# A helical minibinder against a Morganellaceae adhesin

The target was an adhesin from the Morganellaceae, possibly a single domain of the full protein. Its site was a face of β-strands, bordered by loops and a helical stretch.

Target sequence: MFKYICALSVLLSGYSFSAVNNNDTGLYRDNNYNVLALAGGYNCGVYSLPKNIENIDDYNNVRIGSAVVEITPYSGDNSVMVNVNLDTGVTVTSPRLPVVNKSSTGTIYAVKNEDLFFMYGATESEGIGIFIQDEREGSEKSLRIAGCKYAKE

Starting binder, 88 residues: MNKVEILIAVLLFLIFMLYDDIAEAEKDDGDDDFDVDVDDEDPTLEDLIEKKEKLEEAMDKPNVNKKKLFKKVVKLLKKVFKYKKKQQ

A model of the two together, with the target as the first chain:
Amino acid sequence: MFKYICALSVLLSGYSFSAVNNNDTGLYRDNNYNVLALAGGYNCGVYSLPKNIENIDDYNNVRIGSAVVEITPYSGDNSVMVNVNLDTGVTVTSPRLPVVNKSSTGTIYAVKNEDLFFMYGATESEGIGIFIQDEREGSEKSLRIAGCKYAKE
Amino acid sequence: MNKVEILIAVLLFLIFMLYDDIAEAEKDDGDDDFDVDVDDEDPTLEDLIEKKEKLEEAMDKPNVNKKKLFKKVVKLLKKVFKYKKKQQ
């Protein structure tokens, strides 16, 4: 009796888990072959950036933490909202991010104002990536979020 | 976002796409070979956008030298910041 239960569990676990893990990056192409990301949650790494972006070629790509990212499309247009839950307990929620650039390399959504530069993109080579810069006076913190894996639950 | 801000956003994203590929091999190269353009002392915004589009096309090529491409994207980004300062 217990033998049959154990064998059944092994079969279901192996078969189901393989099928579920086939879309690890969460990327797809739409009807116009644009690279997009599935709506939903992602588990990502968080990386620091240099304070002055002109020194971008000097920085180390050092992981400083992790984040859970949620991508939510707006119905009726091509914009999204991005929610970033850092492992520190801090949550950063984007405003509505319109598409600002489409190319064969990917689609970029962004907003820049006096308080915030928030950029999100989806590319085949990197998967999803996020850049957040606090533009408020006296603050020059910025974050790169990358290495994202689609989280199906 | 205005056109200059979009240009900055795109070039940053290209830099991020390339960074992991070149980080451990690129340190302390010290070389300043960058010929994104030869010498356009006062590029127009249209010149900068055209160069951005060429870099985007280069990203798609299968055998692109990613190290060289990274340097070109960084150099163009610095020119865009210089252009932006002149407009302020």

In the starting model, binder helix 1 lay across the strands, with helices 2 and 3 reaching the edges of the site. Every structure and outcome here was computed, and none was measured at the bench. Each variant was compared with the baseline, the best design up to that point. All mutations were in the binder and came in pairs, which limited what could be assigned to either one.

## The rim of the interface

The first variant was Asp60Leu/Phe70Met. Asp60 had hydrogen-bonded to target Ser104, and Phe70 had rested against target Asp57. The result was a predicted loss. Leu60 touched target Thr105, Met70 found no steady partner, and binder Glu56 lost its bond to target Ser103. A nonpolar contact may have been poor compensation for hydrogen bonds at this polar edge.

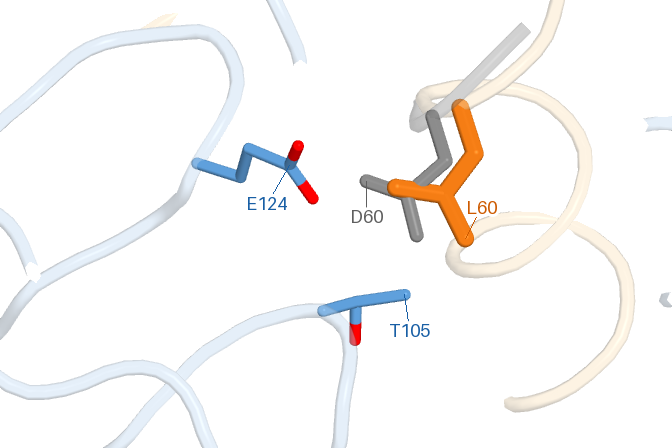
Asp60Leu near target Thr105 and Glu124, with the old binder laid onto the new pose, the old side chain gray, the new one orange and target residues blue. Only one of the repeated predictions is pictured each time, with dashes for its possible hydrogen bonds; a bond that most other predictions lack is treated as absent in the text.

Tyr19Ile/Asp20Gly removed a tyrosine bonded to the backbone of target Tyr59 and Asn61, and an aspartate that bound target Asn61 and Arg144 while lying near Glu126. It was predicted to be tolerated, leaving the baseline unchanged. Ile19 lay against target Tyr59, Asn61 and Arg144, while Gly20 only grazed Asn61. Relief from the like charge of Glu126 may have offset the lost salt bridge.

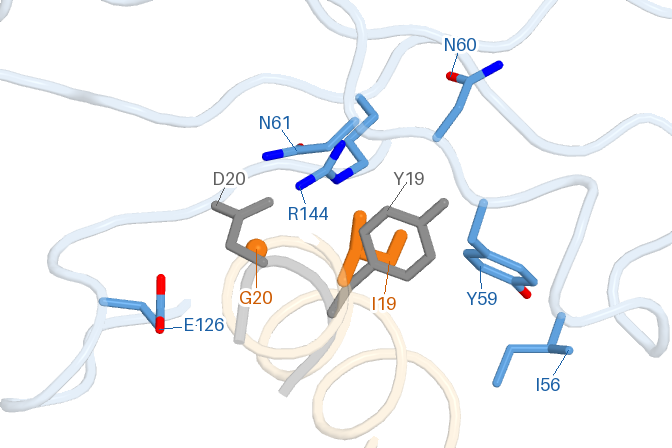
Tyr19Ile/Asp20Gly among target Tyr59, Asn61, Glu126 and Arg144.

In Met1Phe/Lys85Asn, the original methionine had covered target Ala110, Val111 and Lys112, and the lysine had brushed target Glu54. Predicted affinity fell. Phe1 additionally reached target Val100, but Asn85 made no lasting contact, and binder Ala9 and Lys52 lost their contacts with target Phe117 and Asn101. The rigid ring may have shifted the helix.

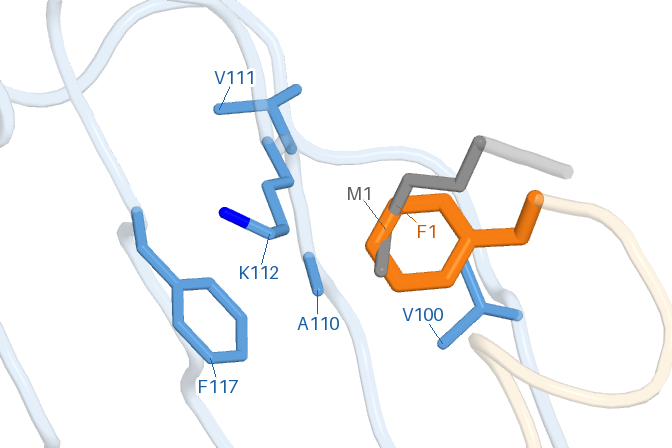
Met1Phe beside target Val100, Ala110, Val111 and Lys112.

Glu5Trp/Glu56His replaced one glutamate lying against target Lys112 and another hydrogen-bonded to target Asn101 and Ser103. The calculation strongly disfavored it. Trp5 stayed on Lys112, but His56 bonded to target Thr105 instead, and binder Lys52 also let go of Asn101. Disruption of this polar network was one plausible cause.

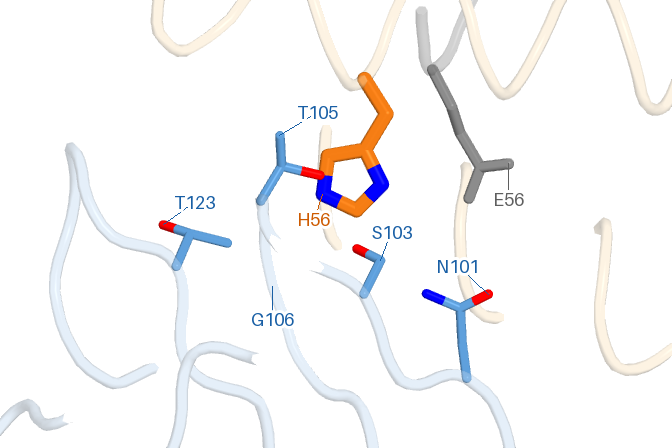
Glu56His near target Asn101, Ser103 and Thr105.

## Helix 1 and its polar neighbors

Phe13Tyr/Glu56Asp added a hydroxyl to the ring lying over target Ile108, Met119, Gly121 and Thr123, and shortened the glutamate that reached target Asn101 and Ser103. A large predicted loss followed, and the binder could not be placed reliably. The hydroxyl may have lacked room, or the aspartate may have fallen short of its partners.

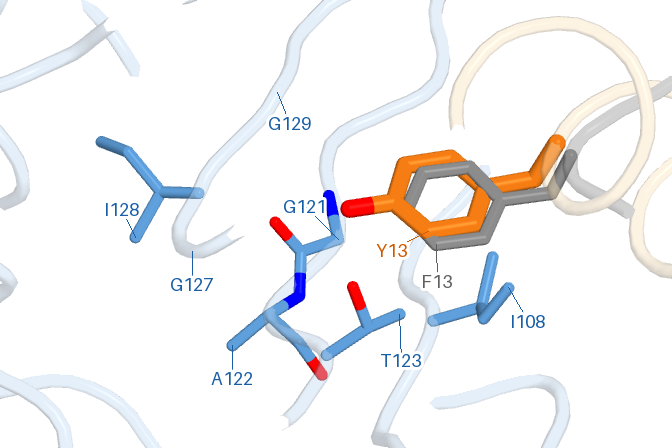
Phe13Tyr with target Ile108, Gly121 and Thr123.

Next came Ala9Leu/Ile15Leu, at positions that had touched target Phe117 and Ile56, respectively. This was predicted to be severely damaging and left the binding mode uncertain. Crowding was a reasonable guess, since an alanine facing an aromatic ring may leave little space for leucine, although altered branching at position 15 could also have mattered.

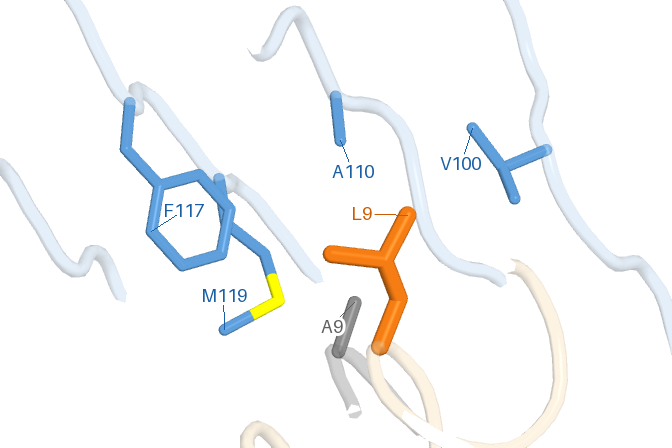
Ala9Leu beside target Val100, Ala110, Phe117 and Met119.

Met1Pro/Asp20Asn changed the methionine on target Ala110, Val111 and Lys112 and neutralized the aspartate paired with target Arg144. Predicted affinity dropped sharply, with no dependable model of the complex. Because glycine at position 20 had been tolerated alongside Tyr19Ile, the missing salt bridge alone was an unconvincing explanation.

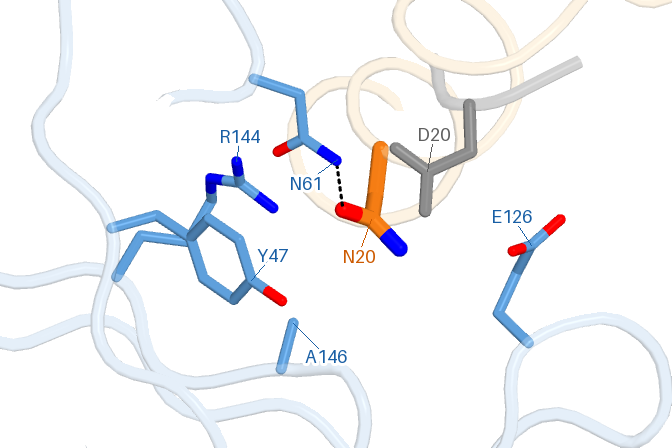
Asp20Asn near target Asn61, Glu126 and Arg144.

Glu5Asp/Lys52Gln altered the binder's contact with target Lys112 and one of its hydrogen bonds to target Asn101. Predicted binding was essentially unchanged, and the baseline stayed. Asp5 still met Lys112, Gln52 had no steady partner, and binder Glu56 exchanged Asn101 for target Thr105. The bonds to Asn101 therefore appeared dispensable in this setting.

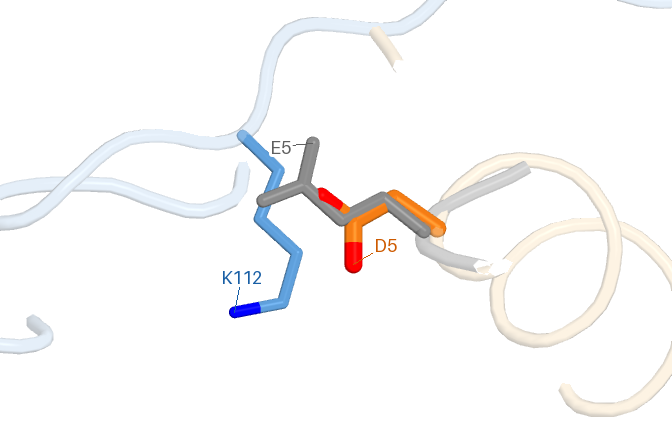
Glu5Asp next to target Lys112.

In Met17Leu/Tyr19Thr, the methionine had spanned target Thr105, Thr123 and Glu126, and the tyrosine had bonded to the backbone of target Tyr59 and Asn61. The pair was predicted to weaken binding. Leu17 no longer reached Thr105, and Thr19 kept both neighbors without the hydrogen bonds. Since Ile19 had managed without those bonds too, reduced nonpolar coverage seemed the likelier cause.

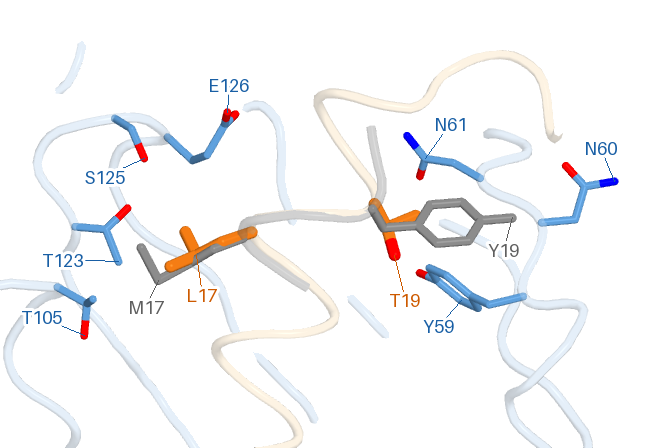
Met17Leu/Tyr19Thr with target Tyr59, Asn61, Thr105, Thr123 and Glu126.

Phe13Leu/Glu56Leu put leucines in place of the ring over target Ile108 and Met119 and the carboxylate bonded to target Asn101 and Ser103. It was heavily disfavored by the calculation, which settled on no trustworthy pose. Leucine offers neither a broad, flat face nor a hydrogen-bonding side chain, so either mutation could have been responsible.

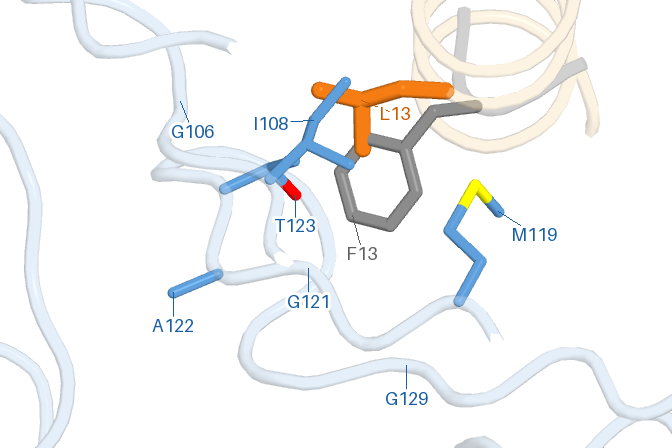
Phe13Leu over target Ile108, Met119, Gly121 and Thr123.

## Around target Met119 and Phe131

Phe16Tyr/Tyr19Ile modified the ring lying among target Leu49, Met119, Phe131 and Arg144, and again removed the tyrosine bonded to target Tyr59 and Asn61. This gave a predicted gain, and the variant became the baseline. Tyr16 exchanged Arg144 for target Pro50, Ile19 met target Ile56, Tyr59 and Arg144, and binder Phe13 and Met17 both reached Phe131. Closer nonpolar packing around Phe131 probably helped, though neither mutation was tested alone.

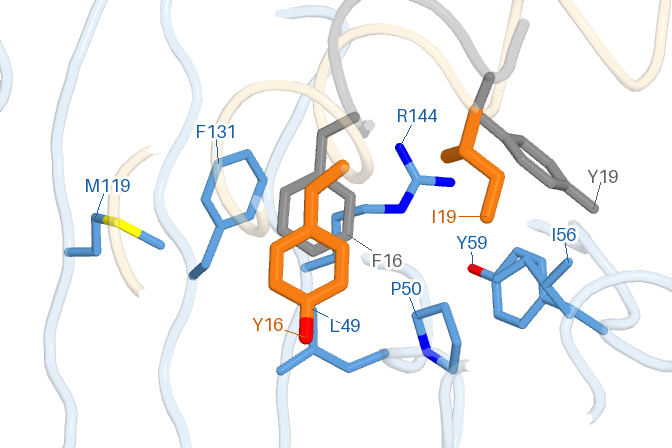
Phe16Tyr/Tyr19Ile among target Leu49, Pro50, Tyr59, Met119, Phe131 and Arg144.

On this baseline, Leu12Tyr/Phe70Leu changed a leucine lightly touching target Phe117 and Met119 and a ring resting on target Ile56. Predicted affinity fell steeply. Tyr12 met target Phe117 and Phe131, but binder Phe13 lost Phe131, Tyr16 lost Pro50, and Leu70 had no steady contact. The larger residue at position 12 may have displaced its neighbors.

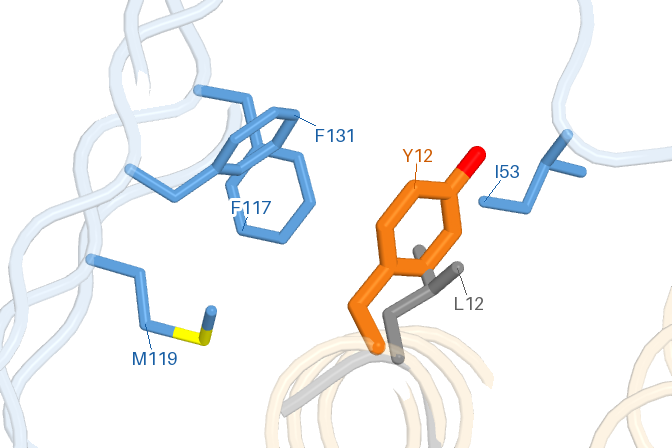
Leu12Tyr with target Ile53, Phe117, Met119 and Phe131.

Leu12Val/Lys52Leu shortened that same leucine and removed the lysine bonded to target Asn101. It was predicted to weaken binding greatly, and no reliable pose emerged. The earlier tolerance of Gln52 cast some suspicion on valine, which is smaller than leucine and a poorer helix former, but leucine at position 52 could not be cleared.

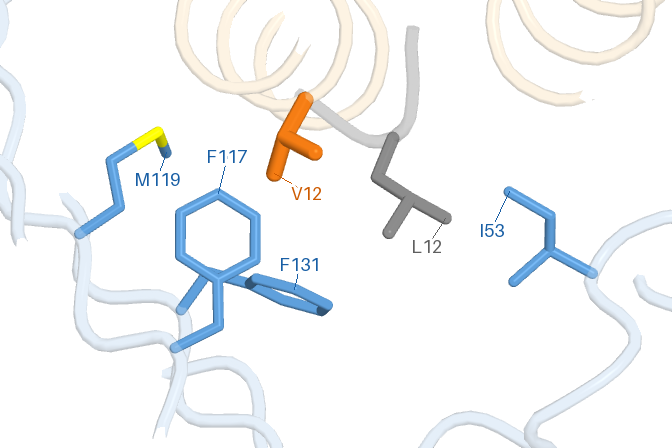
Leu12Val facing target Ile53, Phe117, Met119 and Phe131.

Glu5Gln/Leu14Pro involved a glutamate that by now had no steady contact and a leucine that skimmed target Thr105. The calculation disfavored it. Gln5 touched target Lys112, Pro14 had no lasting partner, and binder Lys52 and Glu56 both lost target Asn101. Proline lacks the amide hydrogen that a helix needs and may have distorted helix 1.

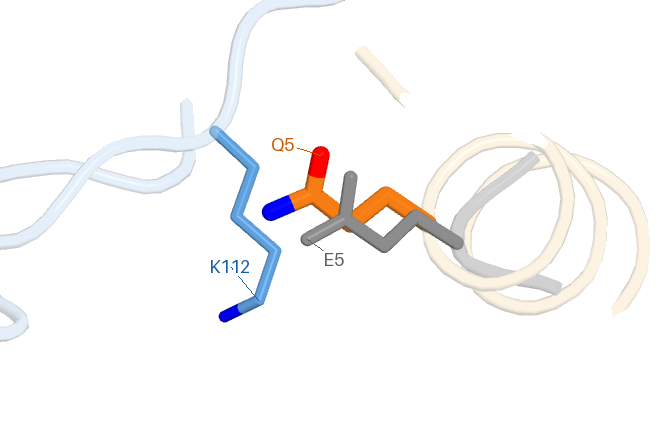
Glu5Gln beside target Lys112.

Met17Ile/Phe70Glu replaced the methionine on target Thr123, Glu126 and Phe131 and the ring on target Ile56. The predicted loss was large, and the binder's position became uncertain. A branched isoleucine may not have matched methionine's flexible reach, and glutamate would have suited a nonpolar neighbor poorly.

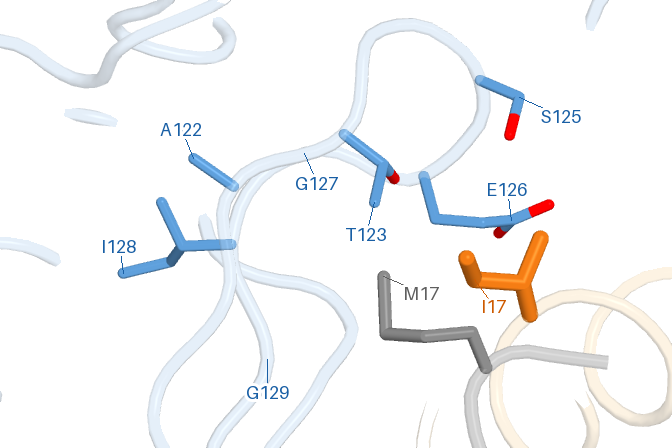
Met17Ile near target Ala122, Thr123, Glu126 and Gly129.

## Outlying positions and the first turns of helix 1

Ala58Gly/Phe81Glu changed residues in helices 2 and 3, neither of which steadily touched the target in the baseline. It was predicted to be advantageous and was carried forward. The new residues made no steady contacts either, but binder Ile15 and Ile22 gained target Tyr59 and Met17 gained target Gly129, while Met1 lost target Ala110 and Lys112. The helices may have resettled, although the contacts did not directly explain the gain.

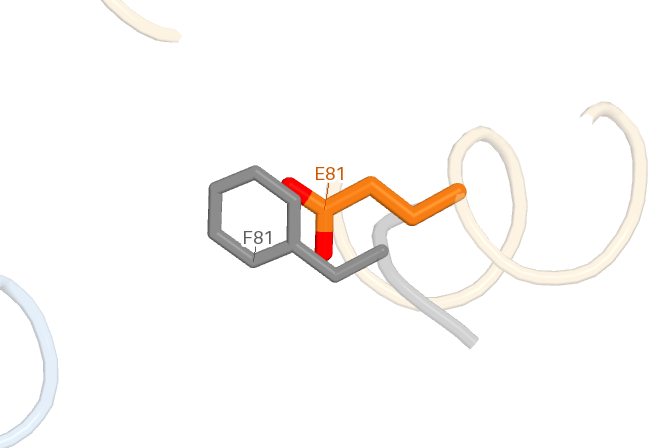
Phe81Glu, with no target residue close enough to be drawn.

Val10Thr/Val38Leu altered a valine against target Asn101 and Ile108 and a loop valine with no steady target contact. Predicted affinity fell a long way. Thr10 kept the same neighbors and Leu38 remained unengaged, but binder Ile15 lost target Tyr59 and Tyr16 lost target Pro50. Placing a hydroxyl against Ile108 may have been costly, despite threonine's similar shape.

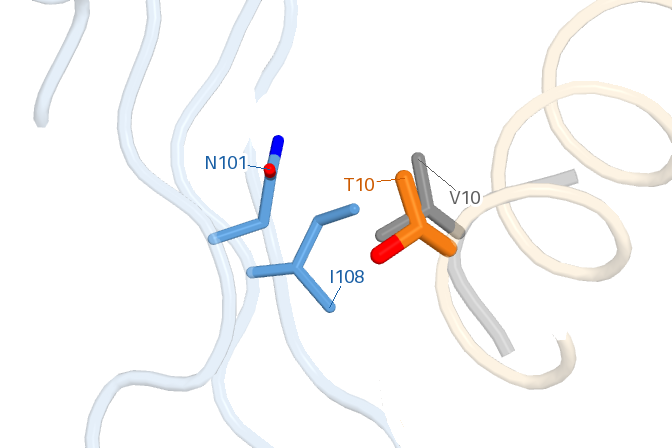
Val10Thr against target Asn101 and Ile108.

Ile6Leu/Leu12Arg changed the isoleucine on target Val100 and the leucine now lying against target Ile53 and Phe117. The pair was predicted to be highly damaging and gave no credible pose. A long, charged side chain among nonpolar residues was the likelier problem, though Leu6 may have contributed.

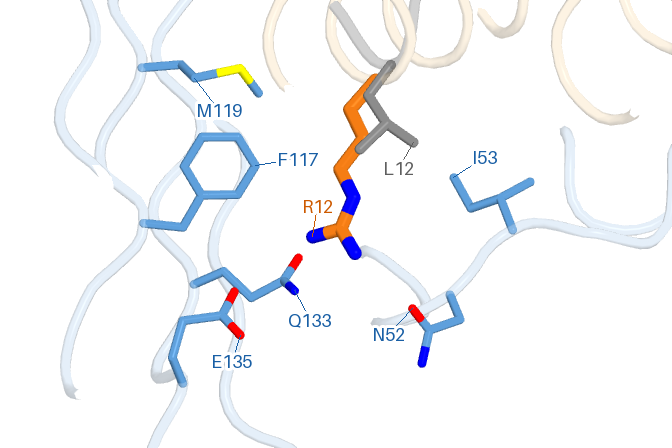
Leu12Arg near target Ile53, Phe117, Met119 and Gln133.

## The interface as a whole

The best design carried Phe16Tyr/Tyr19Ile/Ala58Gly/Phe81Glu. Its predicted binding was far stronger than that of the starting design, and its interface was modelled with confidence.

Final sequence: MNKVEILIAVLLFLIYMLIDDIAEAEKDDGDDDFDVDVDDEDPTLEDLIEKKEKLEEGMDKPNVNKKKLFKKVVKLLKKVEKYKKKQQ

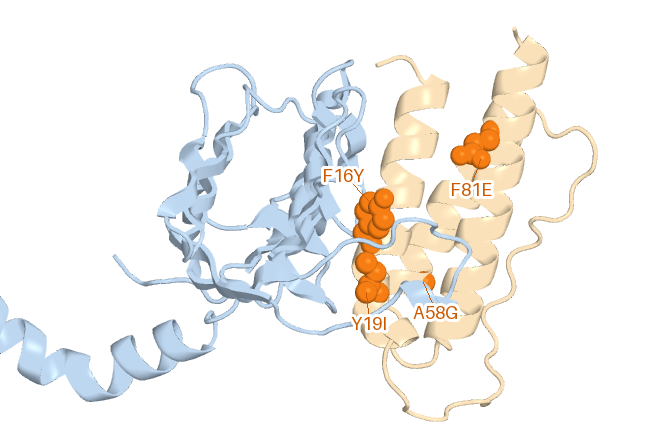
The final complex, with the target pale blue, the binder pale orange and side chains that differ from the start as orange spheres.

The predictions favored a largely nonpolar helix face across the target's strands. On the binder, this meant a small Ala9 against target Phe117, Val10 on Ile108, a medium-sized Leu12 between Ile53 and Phe117, and a flexible Met17 reaching Thr123 and Phe131. Aromatic rings at binder positions 13 and 16 covered target Met119 and Phe131, with tyrosine at 16 also meeting Pro50. Binder Ile15, Ile19, Ile22 and Phe70 gathered around target Tyr59.

At the rim, the favored design kept polar side chains, with binder Asp20 paired to target Arg144, Glu56 bonded to Asn101, and Asp60 bonded to Glu124 and Ser125. Some individual bonds there appeared replaceable.

The calculations disfavored every variant that changed binder Leu12, Phe13, Met17, Glu56 or Phe70, always with the caveat of a second mutation. They also argued against added bulk at position 9, polar or charged groups at positions 10 and 12, and proline in the middle of helix 1.